# Side-chain changes in a minibinder against fructose PTS transporter subunit IIB

An isoleucine at the start of a helix, offering both its side chain and its backbone to a partner, marked the site on fructose PTS transporter subunit IIB from Tissierellia.

Target sequence: MNILAVTSCPLGIVCTNLAKEALEQAAKQANVNIKVETQGIFIENEITSSDIKKAKAVILTNDGPIDGKERFEGLPVIYVSCKDIIQNSLNIIKNIK

Starting 63-residue binder: DDDEELFELARRVVRRFLRRNRNNPRLIRLFKRELKDFMRERGMRDERIRALERAFDRIMNDD

Backbone model:
Amino acid sequence: MNILAVTSCPLGIVCTNLAKEALEQAAKQANVNIKVETQGIFIENEITSSDIKKAKAVILTNDGPIDGKERFEGLPVIYVSCKDIIQNSLNIIKNIK
Amino acid sequence: DDDEELFELARRVVRRFLRRNRNNPRLIRLFKRELKDFMRERGMRDERIRALERAFDRIMNDD
């Protein structure tokens, strides 16, 4: 199973990277493939159209604006906060089934 | 416990962030300050924050 995530946080760069790491750990534990784009001060690990074609769902943070949300039209979207990701990433990943 | 899980998560992020951004010293300083403030706000003990800061500095000095 392939999933995507975009982490964005108005509080700075720490939340976005903590959420990314938490999601990557949880996906590994759940045996799920994940690609996480971070939109902190700059965009890193940008999700491509090829990534979207393979994906079952995308997780978007709801703490602030996310650039390029239109890329994910037609894909199931899950909105969560960076804080919730950091505290509860494994359950978030497991509930995508 | 919660403090240990957050500490280990932070430690991995420090290592990955520094390796990716080592050529941007202003970004590294901002990250370090925000990380300490974030952990303190989350209730992490000062001794653990200092340990995280030492790990930060050690990684910076490996090159």
């Amino acid at each position: 199973m392939n999933i995507l995530a975009v982490t964005s946080c108005p509080l700075g760069i720490v939340c976005t990277n903590l959420a990314k790491e938490a999601l990557e750990q949880a996906a590994k534990q759940a045996n799920v493939n994940i690609k996480v784009e971070t939109q902190g001060i700059f965009i890193e690990n940008e999700i491509t159209s090829s990534d979207i074609k393979k994906a079952k769902a995308v997780i978007l943070t709801n703490d602030g604006p996310i650039d390029g949300k239109e890329r994910f039209e037609g894909l199931p979207v899950i909105y969560v906060s960076c804080k919730d990701i950091i505290q509860n990433s494994l359950n978030i990943i497991k509930n995508i089934k | 416990d919660d403090d240990e899980e957050l500490f280990e998560l932070a430690r991995r992020v420090v290592r990955r962030f520094l390796r990716r951004n080592r050529n941007n010293p202003r970004l590294i300083r901002l990250f370090k300050r925000e990380l300490k403030d974030f952990m303190r706000e989350r209730g992490m003990r000062d001794e653990r924050i200092r340990a995280l800061e030492r790990a930060f500095d050690r990684i910076m000095n490996d090159d």

All structures and binding outcomes were computed predictions, not measurements.

That isoleucine, target Ile13, formed a nonpolar patch with Val14, Cys15 and Leu18, near acidic Glu21, Glu24 and Glu44. The binder's first two helices covered this surface. Each design was compared with the parent sequence, the best so far, from which it was made.

## Arg16Val and Phe38Ile

With Arg16Val and Phe38Ile, the design was expected to be a weaker binder. It could not be placed reliably on the target. Binder Arg16 had formed salt bridges with target Glu21 and Glu24, while Phe38 had covered target Val14, Cys15 and Leu18. Losing either the charge or the ring could have been responsible.

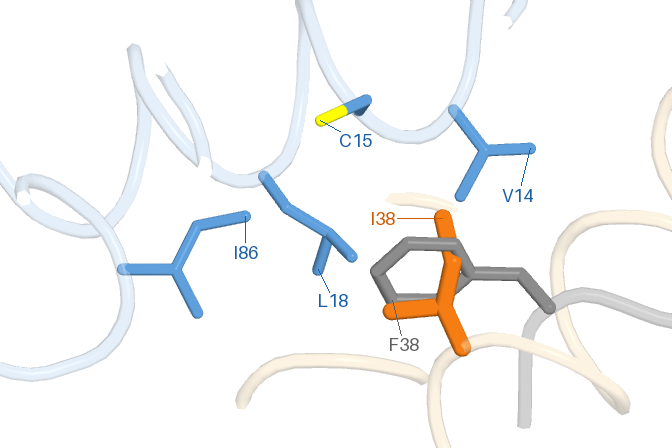
Phe38Ile near target Val14, Cys15, Leu18 and Ile86, with the old side chain gray, the new orange and target residues blue. These views use one predicted model apiece and draw its polar contacts as dashes; the description keeps to bonds found in a majority of the models.

## Ala10Leu and Leu30Arg

Ala10Leu with Leu30Arg gave a stronger predicted binder. In helix 1, Leu10 rested against target Leu18, which alanine had hardly reached. In helix 2, Leu30 had grazed target Ile41, whereas Arg30 lay along target Ile13 and Ile41 and hydrogen-bonded to the Leu11 backbone. Greater reach at either position may have helped, and both changes were kept.

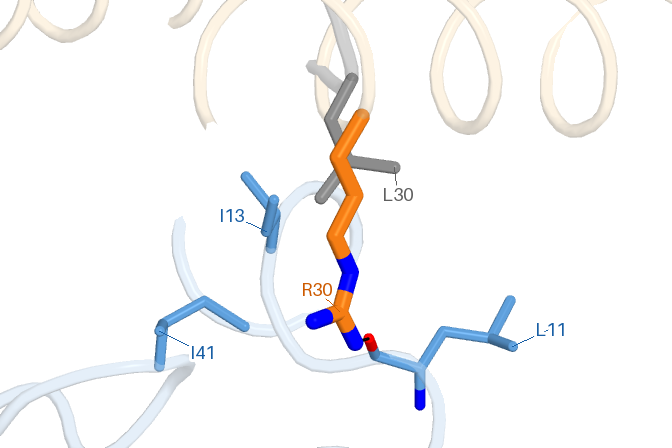
Leu30Arg beside target Leu11, Ile13 and Ile41.

## Phe31Thr and Leu35Met

A weaker binder was expected from Phe31Thr and Leu35Met, both in helix 2. Phe31 had spanned target Ile13 and Val14, but the smaller threonine reached only Ile13. Methionine, like leucine, merely brushed target Val14. Reduced nonpolar coverage was a plausible cause, although binder Arg16 also lost its salt bridge to target Glu24.

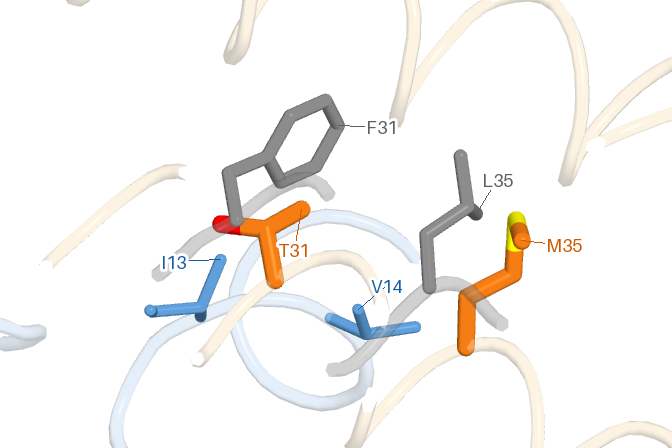
Phe31Thr and Leu35Met with target Ile13 and Val14.

## Asn21Thr and Phe38Val

The design carrying Asn21Thr and Phe38Val was expected to be a far weaker binder, and no dependable complex emerged. Binder Asn21 had only skimmed target Glu44, so suspicion fell on position 38, where valine was probably too short to cover target Val14, Cys15 and Leu18. The changes were not tested separately.

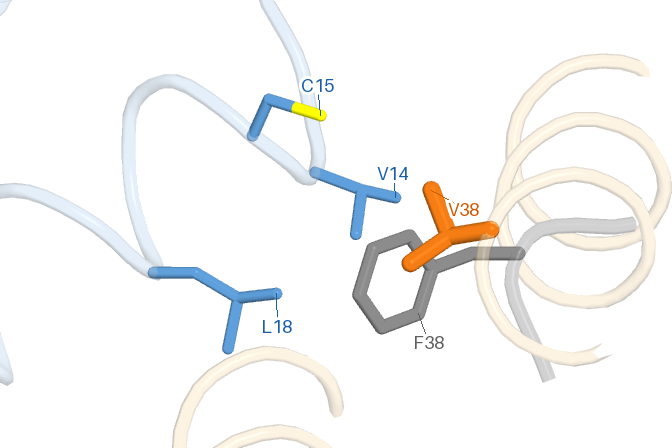
Phe38Val near target Val14, Cys15 and Leu18.

## Glu34Val and Phe38Met

Glu34Val and Phe38Met produced a much weaker predicted binder, with an uncertain placement. Binder Glu34 had hydrogen-bonded to the backbone of target Ile13 and Val14. A carboxylate suits the free amide groups at a helix start, and valine's side chain cannot accept such bonds. Methionine kept position 38 nonpolar but lacked the flat ring.

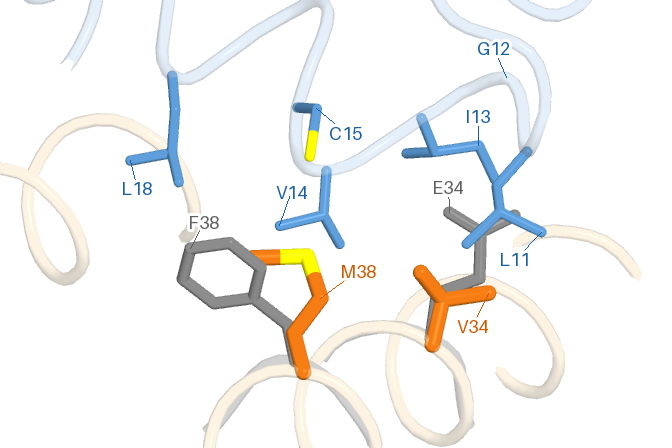
Phe38Met and Glu34Val, overlaid on the parent's pose, with target Leu11 through Cys15 and Leu18.

## Val13Ile and Glu34Asp

Val13Ile combined with Glu34Asp was expected to make a far weaker binder. No trustworthy arrangement was found. Binder Val13 had nestled among target Asn17, Leu18 and Glu21, where isoleucine may have been crowded. Aspartate preserved the charge at position 34 but may have fallen short of the target backbone.

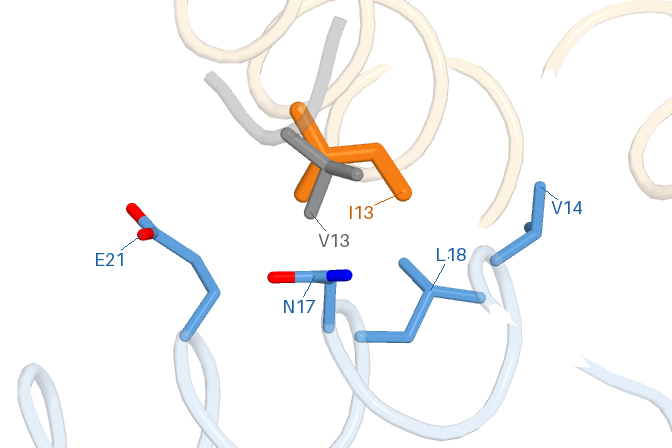
Val13Ile among target Val14, Asn17, Leu18 and Glu21.

## Leu10Lys, Arg16Asp and Leu30's replacement, Arg30Gln

For Leu10Lys, Arg16Asp and Arg30Gln, the prediction was a much weaker binder, without a settled position. In the parent's geometry, lysine would bring charge to target Leu18, aspartate would face acidic target Glu21 and Glu24, and glutamine might miss the target Leu11 backbone. Any of these could have contributed.

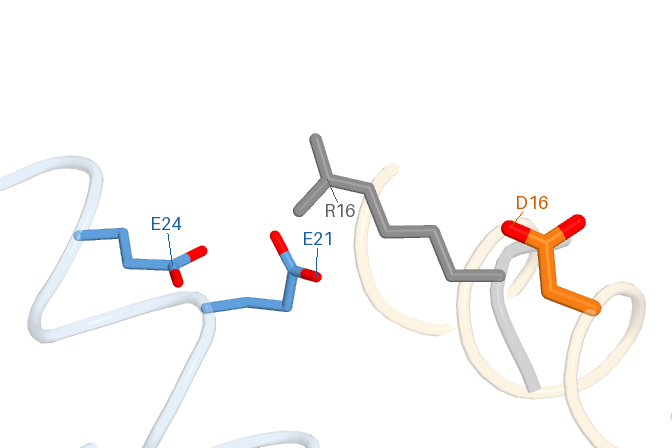
Arg16Asp opposite target Glu21 and Glu24.

## Asn21His and Asp37Ala

With Asn21His and Asp37Ala, the design was expected to be a stronger binder. Where asparagine had scarcely met target Glu44, His21 hydrogen-bonded to it and leaned on target Phe42. A polar aromatic ring seemed suited to this mixed loop surface. Binder position 37 made no lasting contact either way, and both changes entered the parent sequence.

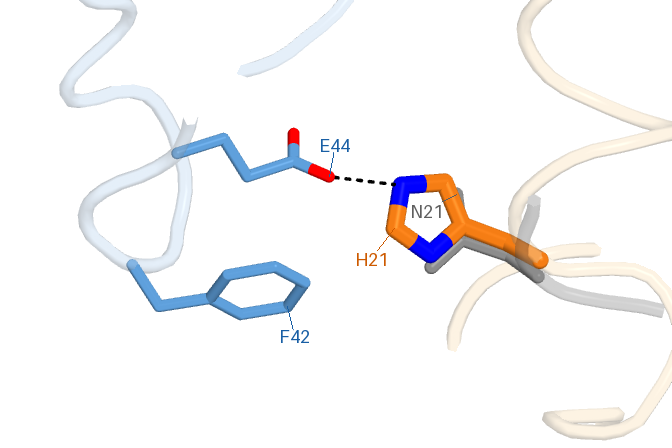
Asn21His beside target Phe42 and Glu44.

## Asn24Asp, Ala55Leu and Asp63Asn

Asn24Asp, Ala55Leu and Asp63Asn together yielded a stronger predicted binder and were carried forward. None of these positions, in the binder's loops and third helix, consistently touched the target before or after. Binder Leu6 newly met target Leu18, suggesting an indirect adjustment, but the contacts did not reveal which change mattered.

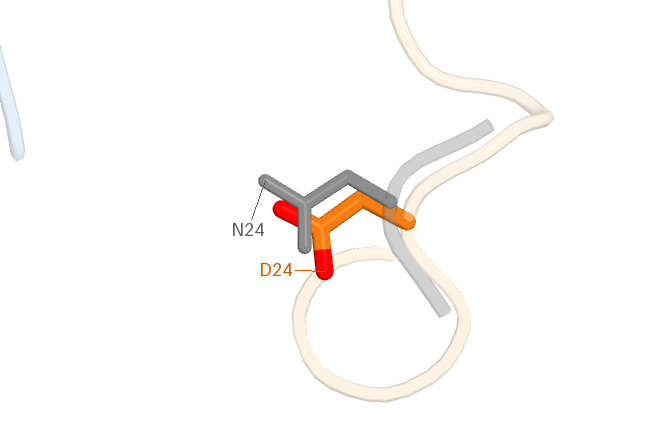
Asn24Asp, with no target residue close enough to draw.

## Leu10Ala and Phe38Leu

Leu10Ala and Phe38Leu were expected to give a weaker binder. Ala10 hardly reached target Leu18, and Leu38 held target Val14 and Cys15 but released Leu18. Binder Leu6 also left that residue, and Arg30 lost its hydrogen bond to the target backbone. Uncovering target Leu18 was a likely cost of the smaller side chains.

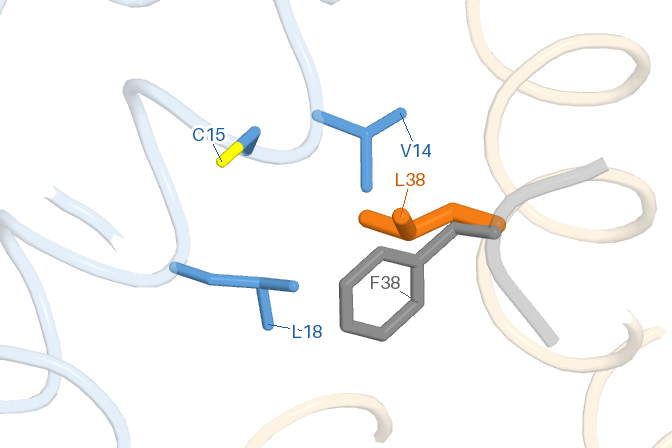
Phe38Leu near target Val14, Cys15 and Leu18.

## Phe17Leu and Phe31Leu

A far weaker binder was predicted for Phe17Leu with Phe31Leu. Both rings had rested on target Ile13. Binder Leu17 met target Asn17 instead, while Leu31 only grazed target Ile13 and Val14, suggesting that this patch needed broader side chains. The salt bridge from binder Arg16 to target Glu24 also disappeared.

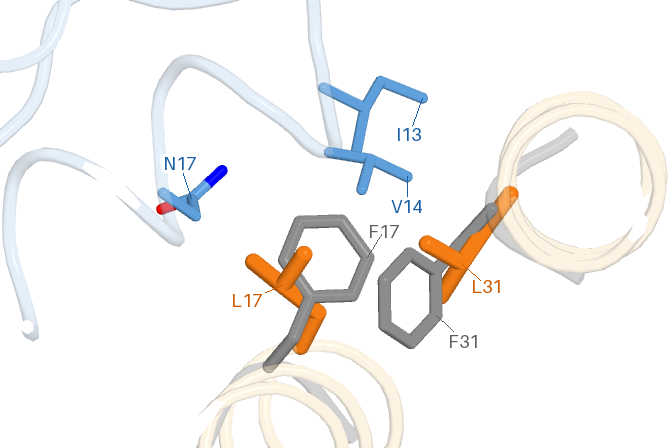
Phe17Leu and Phe31Leu with target Ile13, Val14 and Asn17.

## Asp2Ser and Phe17Tyr

The design with Asp2Ser and Phe17Tyr was expected to be a stronger binder and became the parent sequence. Tyrosine preserved the aromatic contact with target Ile13, while binder position 2 remained without a steady partner. No new contact explained the gain.

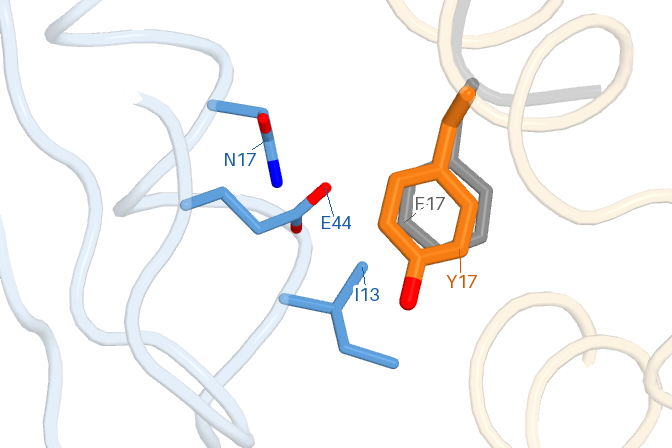
Phe17Tyr near target Ile13, Asn17 and Glu44.

## Arg20Lys and Glu47Ala

Arg20Lys and Glu47Ala left predicted binding about the same and were not adopted. Lysine maintained arginine's salt bridge to target Glu44, so either positive side chain appeared adequate. Position 47, in the binder's third helix, stayed out of the interface.

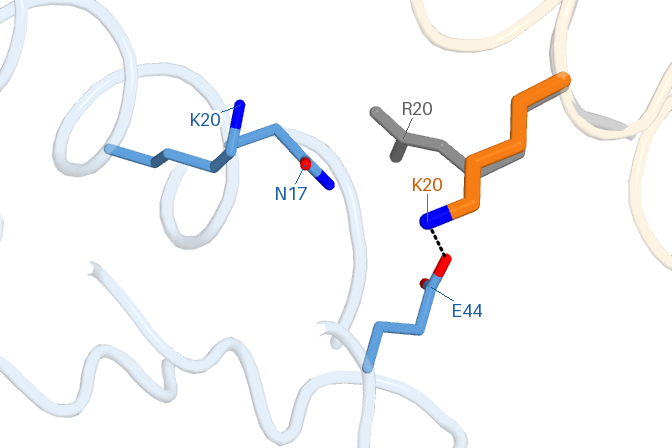
Arg20Lys with target Asn17, Lys20 and Glu44.

## Glu4Arg, Leu18Val and Ile28Val

Glu4Arg, Leu18Val and Ile28Val were expected to make the design a weaker binder. None of these binder positions steadily engaged the target before or after. Binder Arg12 lost its hydrogen bond to target Gln25, but Leu9 and Tyr17 gained contacts, leaving no clear explanation. The smaller valines may have loosened the binder's own fold.

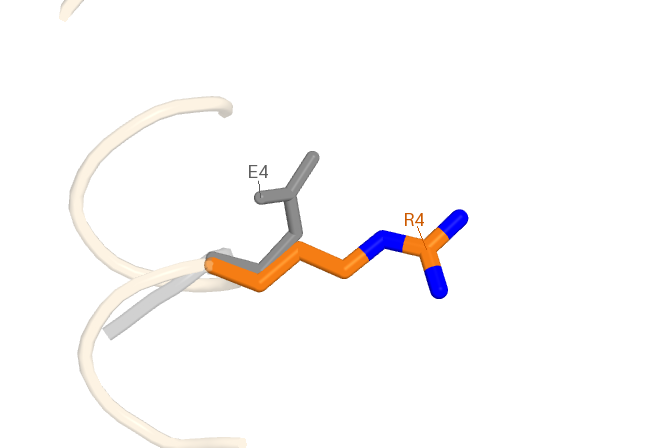
Glu4Arg, with no target residue near enough to show.

## Leu9Asp and Arg12Pro

Leu9Asp and Arg12Pro resulted in a far weaker predicted binder that lacked a reliable orientation. Leu9 had lain against target Glu21 and Ala22, and Arg12 had paired with target Glu21 and hydrogen-bonded to Gln25. Aspartate probably repelled Glu21, while proline removed the complementary charge and may have distorted helix 1.

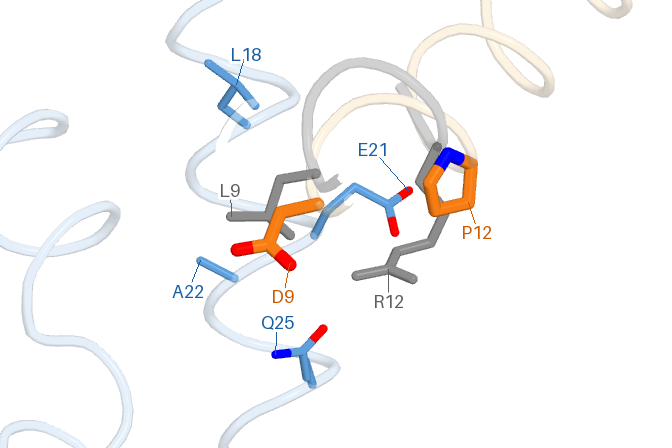
Leu9Asp and Arg12Pro, overlaid on the parent's pose, with target Leu18, Glu21, Ala22 and Gln25.

## Asn23Arg and Glu47Ala

With Asn23Arg and Glu47Ala, the design was expected to be a comparable binder, and the parent sequence was retained. Neither position made persistent target contact in either form. The hydrogen bond from binder Arg12 to target Gln25 vanished without evident cost, suggesting that it contributed little.

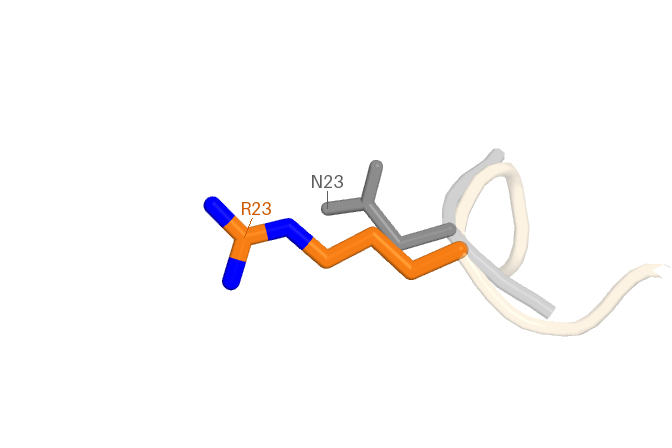
Asn23Arg, with no target residue within drawing range.

## The resulting design

The best design combined Asp2Ser, Ala10Leu, Phe17Tyr, Asn21His, Asn24Asp, Leu30Arg, Asp37Ala, Ala55Leu and Asp63Asn. It was expected to be a far stronger binder than the starting design, and its interface was modelled with confidence.

Final sequence: DSDEELFELLRRVVRRYLRRHRNDPRLIRRFKRELKAFMRERGMRDERIRALERLFDRIMNDN

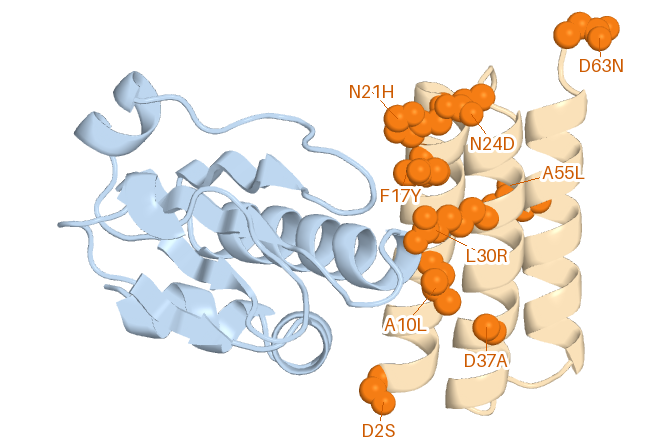
The final complex, with the target pale blue, the binder pale orange and side chains that differ from the start as orange spheres.

## What the predictions favored

Because changes came in groups, preferences at single positions remained inferences. The predictions favored broad coverage of the target's nonpolar patch: aromatic rings at binder positions 17, 31 and 38, leucine at 10 and compact valine at 13. They also favored binder Glu34 and Arg30, long enough to reach the backbone around target Ile13.

Along the acidic edge, the preferred binder set Arg12 and Arg16 against target Glu21, with Arg16 also reaching Glu24 and nonpolar binder Leu9 alongside. Arginine or lysine at binder position 20 served target Glu44, and histidine at 21 met both Glu44 and Phe42.

The predictions disfavored designs that replaced the aromatic rings with aliphatic or small polar side chains, shortened binder Glu34, put charge against target Leu18, set acids opposite target Glu21 or introduced proline into the binder's first helix.